Tuning a nanobody against a DUF2218 protein from Halopseudomonas

The target is a DUF2218 domain-containing protein from the bacterium Halopseudomonas, and the sequence shown may be just one domain of it. The binding site spans a helix rich in lysine, arginine and histidine, together with a neighbouring strand and loops.

Target sequence: MPQSNATVQTLHGSAYISRLCKHWSHRFDVTLTADEGRIDFGDSKHCVLQALPDGISMEIHAPDQESLESLERVVVDHLLRMAKHDKPSDAVWTRR

The binder is a 123-residue nanobody, numbered sequentially along its chain rather than by an antibody convention.

Starting sequence: QVQLVESGGGLVQAGGSLRLSCAASGSISSINSFGWYRQAPGKERELVAAIDSDGDTDYADSVKGRFTISRDNAKNTVYLQMNSLKPEDTAVYYCNFIQFVYLGGEYTLTKYWGKGTPVTVSS

This is the structural model for those sequences.
């Protein structure tokens, strides 16, 4: 199954992850811990976000390459909407 | 636990307006979101609008520009202002409340549903 990983720099990782999970809670299945969020988009697509001291680690799974690339854009776009106090660094995706 | 009290449904002529309300009471967490869903006869329940505890909103395409979701955090109450109503908006409307409660190192997501309030739009 295609997978993609990226990290962005921010000092507000946990706050942004929790806001993202809250935002998507009506549309998708979501789980949240103090420093990790998981969103299940259905159709064999999901994202795991992990808070790091200086950033957010993101891991995305999708059934094919086109769905993977689309989900990368969707996740980054929405993460940036949650980023009300700083601008996280650009995401550089490493695909498998 | 959380209890939901809905009000505001009814019968209205096309082009008219209605305002739905849903009040949540009980043990309310700071990480939460209200949603309005609707279900017409023979159709699946669909999300109409949502608003989270930070005030971020989301709308179904079919209602953008006509419906406005808002909330009063002091009263833990969500509102749906429905303007320019069409017969296609006829459905039972359900309040949904989702909250994240921290327990044992993780958040437990709990969902609560209202009993539903019928809205009929006559042509």
């Amino acid at each position: 199954m295609p997978q993609s990983n990226a990290t962005v720099q921010t000092l507000h990782g946990s706050a942004y992850i929790s806001r993202l999970c809250k935002h998507w809670s009506h549309r998708f299945d979501v789980t949240l811990t103090a420093d990790e969020g998981r969103i299940d988009f259905g159709d064999s697509k999901h994202c795991v976000l992990q808070a790091l001291p200086d950033g957010i680690s993101m891991e995305i799974h999708a059934p094919d390459q086109e769905s993977l690339e689309s989900l990368e854009r969707v996740v980054v776009d929405h993460l940036l909407r949650m980023a009300k106090h700083d601008k996280p660094s650009d995401a550089v995706w490493t695909r498998r | 636990q959380v209890q939901l009290v809905e009000s505001g449904g009814g019968l209205v002529q096309a082009g008219g307006s209605l305002r739905l309300s849903c009040a949540a009471s009980g043990s309310i967490s700071s990480i939460n979101s209200f949603g309005w869903y609707r279900q017409a006869p023979g159709k699946e329940r669909e999300l109409v609008a949502a608003i989270d505890s930070d005030g971020d909103t989301d709308y179904a395409d079919s209602v953008k520009g006509r419906f406005t979701i808002s909330r009063d955090n002091a009263k833990n109450t969500v509102y749906l202002q429905m303007n320019s109503l069409k017969p296609e908006d006829t459905a039972v409307y359900y309040c949904n409340f989702i909250q994240f409660v921290y327990l044992g190192g993780e958040y437990t997501l709990t969902k609560y549903w209202g009993k539903g309030t019928p809205v009929t739009v006559s042509s």

Every structure and outcome here is computed, and however plausible, none has been measured.

At the start, the binder's Ser33, Tyr37, Asn96 and Ile98 surround the target's His26. The CDR2 aspartates Asp54, Asp56 and Asp58 form salt bridges with the target's Arg19, Lys22, Arg27 and Lys84, while CDR3 reaches along the target from Val30 to Ala34. Each candidate is built on, and compared with, the best design so far, called the incumbent.

For D58T+F100V+Y107F, predicted binding is lower. In the incumbent, Asp58 pairs with the target's Arg27, Phe100 lies against its Lys22, Ser25, Val30 and Leu32, and Tyr107 covers its Leu32 and Thr33. The candidate cannot be placed reliably on the target. Losing a charge or shrinking an aromatic side chain could each be costly, but the effects cannot be separated.

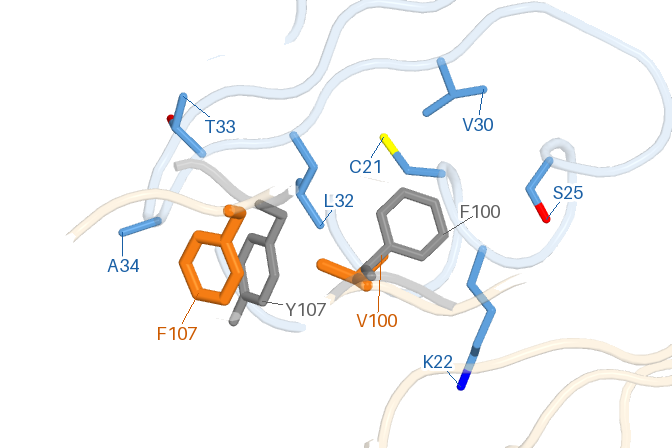
Y107F and F100V laid onto the earlier pose near the target's Lys22, Val30 and Leu32, with old side chains gray, new ones orange and target residues blue. These views use one predicted model apiece and draw its polar contacts as dashes; the text goes by what most predictions agree on, which may be fewer bonds.

Bearing V101T+E106R, the nanobody is expected to bind with about the same strength. Position 101 has no steady contact as either valine or threonine, and Arg106 rests against the target's Thr33 just as Glu106 does. Tolerance of a charge reversal suggests that charge matters little there. The starting design remains the incumbent.

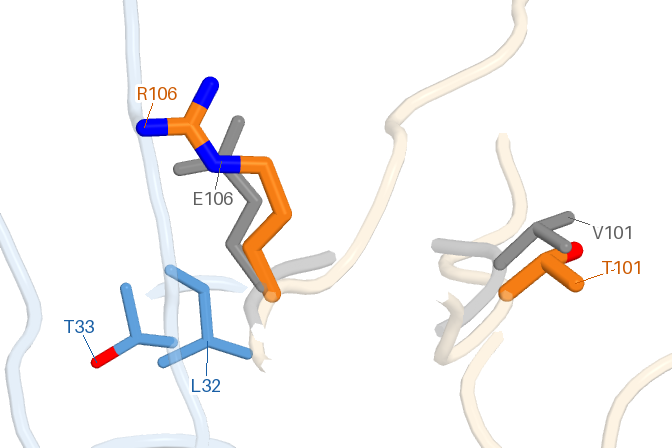
E106R and V101T with the target's Leu32 and Thr33.

F34M+D52T is predicted to enhance affinity. In CDR2, Asp52 lies against the target's Lys22 without a salt bridge; Thr52 keeps that contact and also reaches His23, so a compact, uncharged side chain may fit better. In CDR1, Met34 only grazes the target's His26, giving up Phe34's backbone hydrogen bond. Elsewhere, the binder's Asn32 replaces Ile31 against Lys22, Ser53 loses its hydrogen bond to that lysine, and Asp56 meets the target's Met82. Neither substitution earns sole credit, and both carry forward.

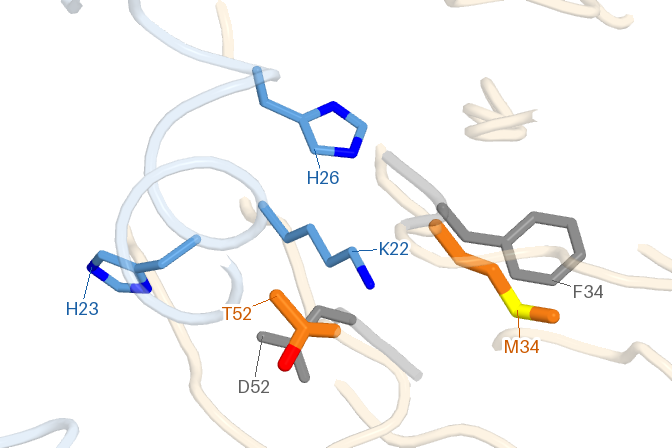
D52T and F34M with the target's Lys22, His23 and His26.

The S33F+G35E+K111G variant is modelled as associating far less readily than the incumbent, and it finds no dependable position on the target. The binder's Ser33 had hydrogen-bonded to the backbone of the target's Lys22 and sat against His26, which Gly35 also skims. Phenylalanine and glutamate may crowd this spot. Glycine at 111 also removes a side chain that brushes the target's Ser25.

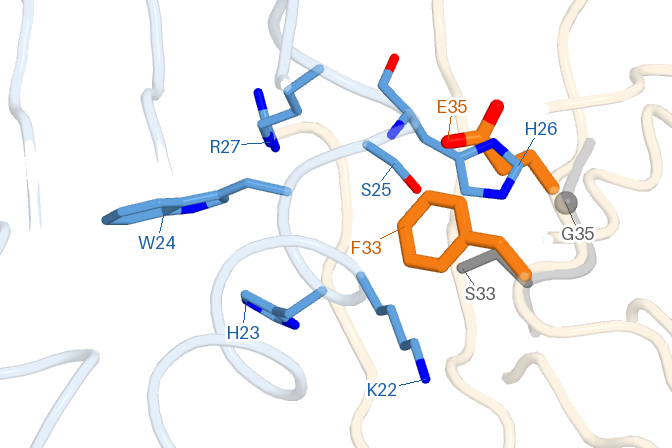
S33F and G35E laid onto the earlier pose beside the target's Lys22, Ser25 and His26.

With D56L+T57I, computed affinity shows no real departure from the incumbent. Leu56 gives up the aspartate's salt bridge to the target's Arg19, keeps contact with Met82 and adds His23. Ile57 has no steady partner, where threonine had faintly met the target's His23 and Arg81, and the binder's Asp54 gains a salt bridge to the target's Lys84. Nonpolar contact may roughly offset the lost charge pair. Neither substitution is kept.

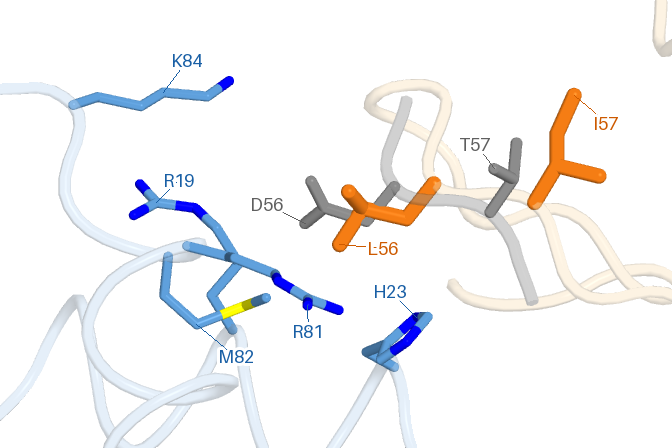
D56L and T57I with the target's Arg19, His23 and Met82.

Versus the incumbent, T52N+D56P+L109T is predicted to be the weaker binder, and its placement is uncertain. Asparagine replaces the threonine lying against the target's Lys22 and His23, while proline removes the salt bridge to Arg19 and may constrain the CDR2 backbone. In CDR3, Leu109 had only marginal contact with the target's Val30. Any of the changes could contribute.

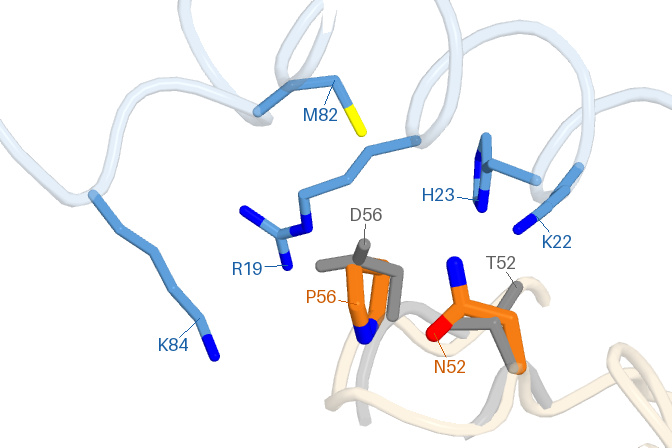
D56P and T52N with the target's Arg19, Lys22, His23 and Met82.

For M34L+G105E+Y107N, modelled binding is lower, with no trustworthy arrangement of the complex. The binder's Met34 and Gly105 make only glancing contacts, but Tyr107 lies over the target's Leu32 and Thr33 and forms a backbone-to-backbone hydrogen bond with Leu32. Asparagine could in principle keep that bond, but it lacks the ring's broad surface. Replacing the glycine may also strain CDR3.

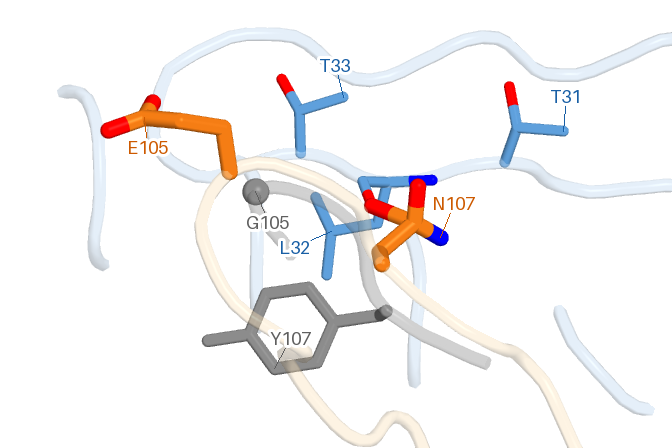
Y107N and G105E with the target's Thr31, Leu32 and Thr33.

Bearing D58Y alone, the nanobody is expected to bind less strongly. Asp58 both touches the target's Arg27 and forms a salt bridge with it. Tyrosine is bulkier and uncharged, and the candidate has no well-defined binding position. The loss belongs to this one substitution, and the missing negative charge is a likely reason.

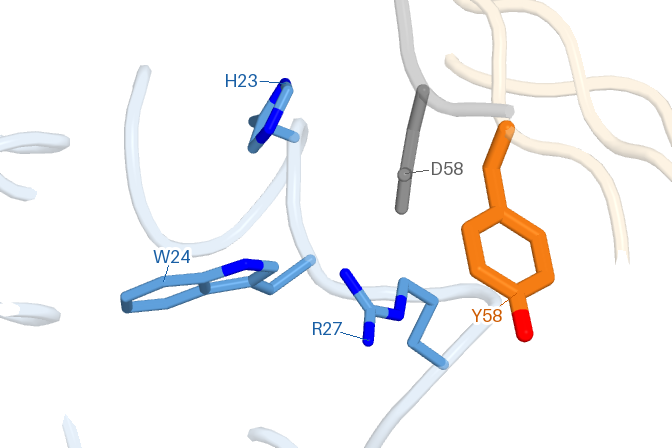
D58Y with the target's His23, Trp24 and Arg27.

S33F+D56S+N96S is predicted to reduce affinity sharply, leaving the binding geometry unresolved. The binder's Ser33 and Asn96 both sit against the target's His26, with Asn96 hydrogen-bonding to it, and Ser56 cannot keep the salt bridge to the target's Arg19. Both candidates containing S33F have fared badly, which suggests crowding near His26, although neither isolates that substitution.

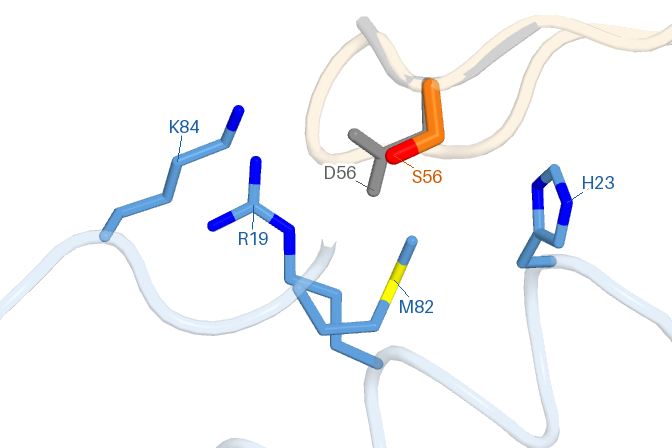
D56S laid onto the earlier pose near the target's Arg19, His23 and Met82.

The D58W variant associates less readily than the incumbent in the prediction. Trp58 still lies against the target's Arg27 but cannot form the salt bridge. The binder's Asp54 and Asp56 also lose their bridges to the target's Arg19, and new contacts from Tyr37 to the target's His26 and from Asp56 to its His23 do not compensate. Together with D58Y, this suggests that an aromatic ring is a poor substitute for the small acid.

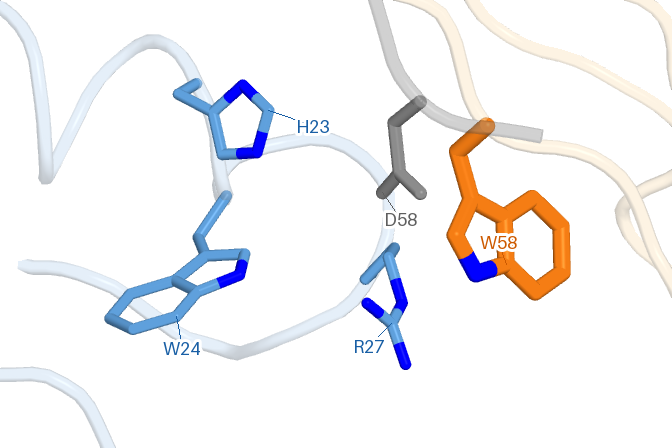
D58W with the target's His23, Trp24 and Arg27.

With T52D+D56G, computed affinity shows a steep decline, and no credible complex emerges. Position 52, beside the target's Lys22 and His23, reverts to aspartate, while glycine removes the side chain that reaches its Arg19 and Met82. The starting design accommodates Asp52, so the damage may come from the bare, more flexible position 56 or from the combination.

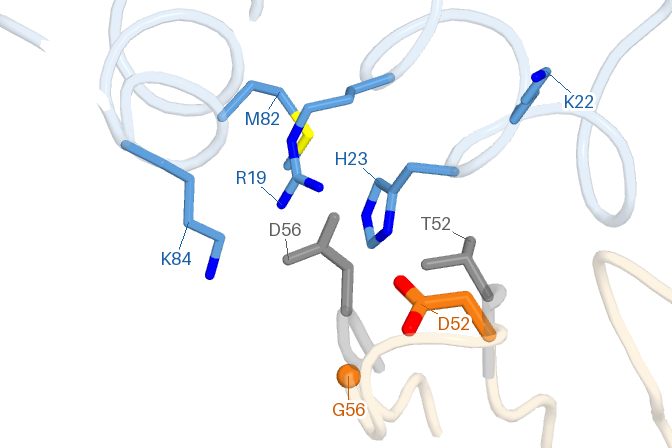
D56G and T52D with the target's Arg19, Lys22, His23 and Met82.

Versus the incumbent, I31F+D56S+L109I is predicted to be the stronger binder. Ile31 had no steady contact, whereas Phe31 reaches the target's Ser18, Lys22 and Leu32. Ile109 settles against the target's Val30, which leucine only brushed. Ser56 trades the target's Arg19 and Met82 for a hydrogen bond to His23. The target's Lys22 loses contact with the binder's Asn32 but gains a hydrogen bond from Ser53 and a salt bridge from Asp54. Added nonpolar coverage is a plausible explanation, and all three substitutions carry forward.

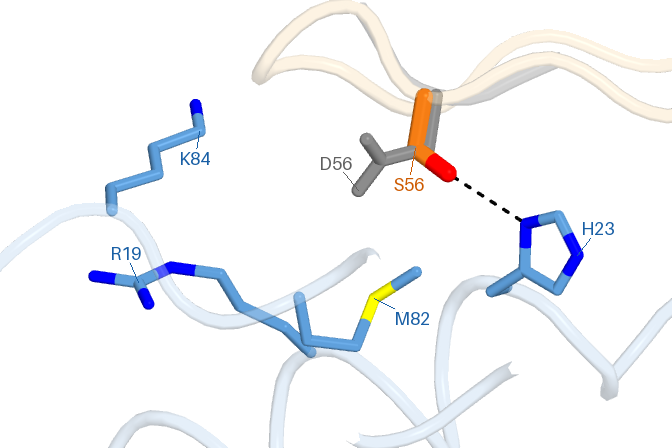
D56S with the target's Arg19, His23 and Met82.

For S56I, predicted binding is higher. Isoleucine gives up the serine's hydrogen bond and instead nestles against the target's His23 and Met82, while the binder's Asn96 loses some contact with the target's His26. A histidine ring and a methionine offer surfaces that suit a hydrophobic side chain. Leucine reaches the same residues in D56L+T57I with no net gain, but there it replaces a salt-bridging aspartate. Ile56 joins the incumbent.

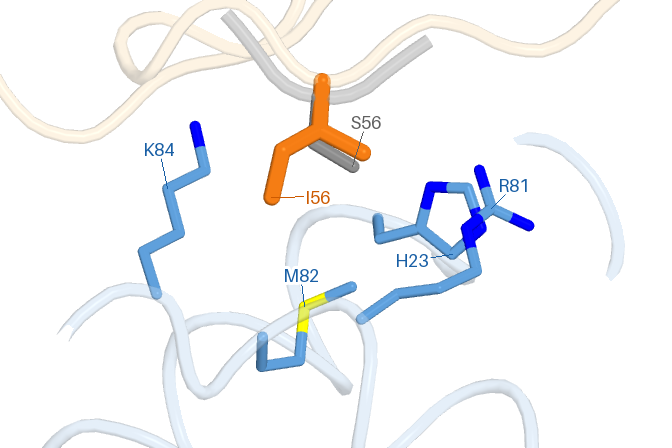
S56I with the target's His23, Arg81, Met82 and Lys84.

Bearing S53L+F100Y, the nanobody is expected to bind much less strongly, and its position becomes uncertain. Leucine cannot supply Ser53's hydrogen bond to the target's Lys22. Tyrosine adds a hydroxyl to the ring that fits among the target's Lys22, Ser25, Val30 and Leu32, where there may be no room or polar partner for it. Either could account for the loss.

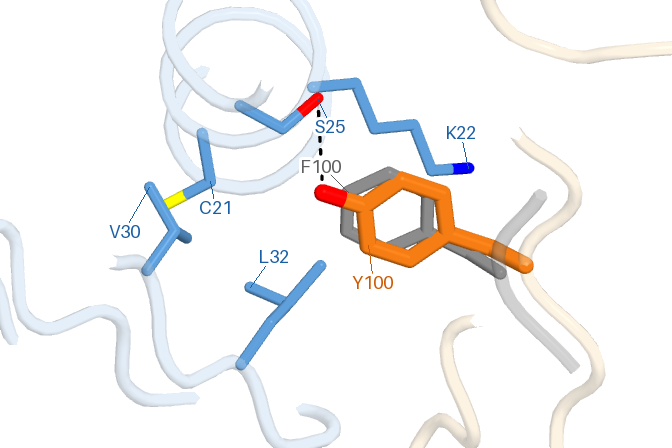
F100Y with the target's Cys21, Lys22, Ser25, Val30 and Leu32.

Q99N+E106R is predicted to enhance affinity. Position 99 has no steady contact before or after, and Arg106 only skims the target's Thr31, Leu32 and Thr33, much like the glutamate. The binder's Lys111 gains a hydrogen bond to the backbone of the target's Ser25, perhaps through a shift in CDR3. The substituted residues' own contacts do not explain the gain, and E106R made no difference alongside V101T. Both substitutions carry forward.

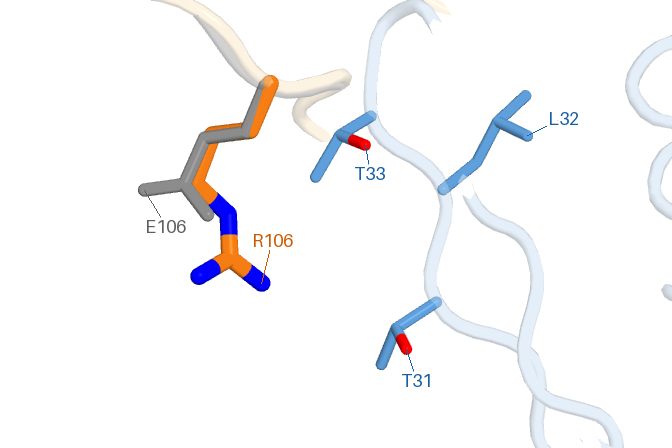
E106R with the target's Thr31, Leu32 and Thr33.

The N32F+Y102S variant is modelled as associating far less readily than the incumbent and has no reliable placement. The binder's Asn32 only just reaches the target's Lys22, and a large ring there may disturb CDR1. Serine removes the ring of Tyr102, which rests on the target's Ala34. The two effects cannot be told apart.

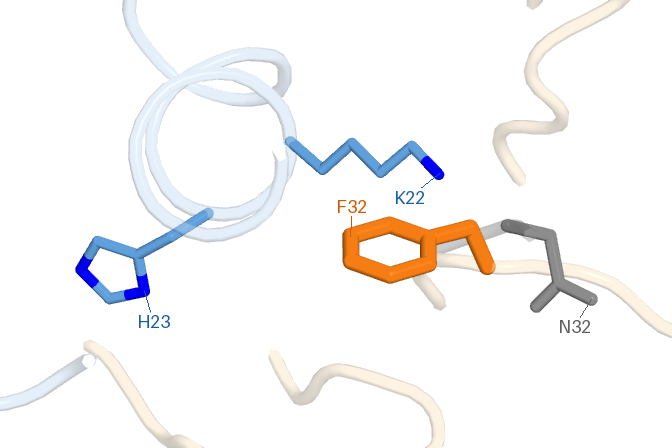
N32F with the target's Lys22 and His23.

With G35P+G105A+Y107Q, computed affinity shows a large decline, and the complex is poorly defined. The binder's Gly35 lies just within reach of the target's His26, and Gly105 of its Thr33 and Ala34. Replacing glycines, especially with proline, can force the backbone into a different shape. Glutamine also removes the aromatic cover that Tyr107 gives the target's Leu32 and Thr33.

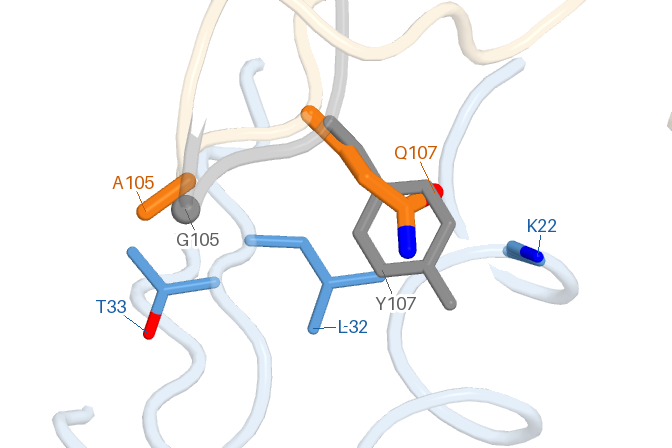
Y107Q and G105A with the target's Lys22, Leu32 and Thr33.

Versus the incumbent, T52R is predicted to be much the weaker binder, and it cannot be positioned with confidence. Thr52 fits against the target's Lys22 and His23, on a helix that also carries Arg19. A long, positive side chain there probably meets both crowding and repulsion.

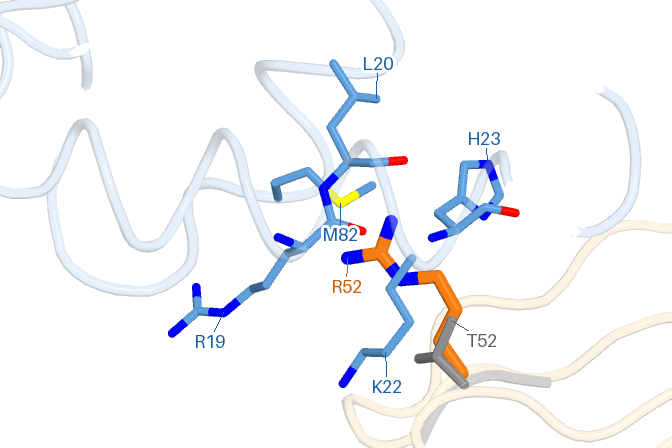
T52R laid onto the earlier pose near the target's Arg19, Lys22 and His23.

The overall best design carries I31F+F34M+D52T+D56I+Q99N+E106R+L109I relative to the start. Its predicted binding is far better than the starting design's, and its interface is modelled with confidence.

Final sequence: QVQLVESGGGLVQAGGSLRLSCAASGSISSFNSMGWYRQAPGKERELVAAITSDGITDYADSVKGRFTISRDNAKNTVYLQMNSLKPEDTAVYYCNFINFVYLGGRYTITKYWGKGTPVTVSS

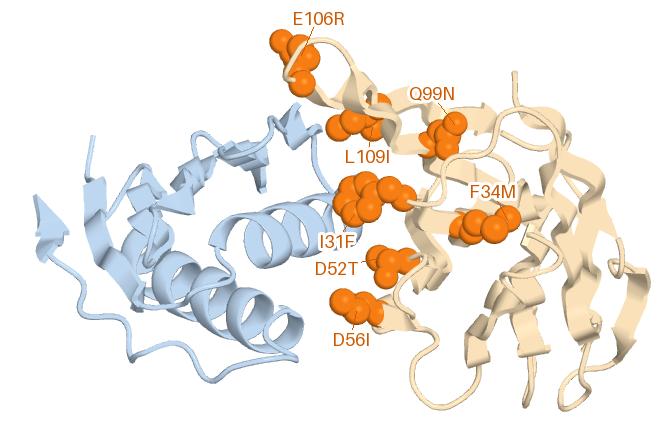
The whole final complex, with the target pale blue, the binder pale orange and the side chains that differ from the start as orange spheres.

For this target, the predictions favor a close fit around His26, provided by hydrogen bonds from the binder's Ser33, Tyr37 and Asn96 and nonpolar contact from Leu47, Ala50 and Ile98. Along the target's basic helix, they favor acids in CDR2: Asp54 for Arg19 and Lys22, and Asp58 for Arg27. Beside these sit a compact Thr52, a hydrogen-bonding Ser53 and a hydrophobic Ile56, which covers the target's His23 and Met82 better than serine does. Toward the target's strand and loop, the favored design uses aromatic rings at binder positions 31, 100, 102 and 107 to cover Lys22, Leu32, Thr33 and Ala34, with Ile109 against Val30.

The clearest things to avoid are arginine at binder position 52 and large aromatics at 58, each predicted to weaken binding on its own. Bulk at 32 or 33, replacement of the glycines at 35 and 105, and changes to the CDR3 aromatics also look unfavorable, though these appear only in combination with other substitutions.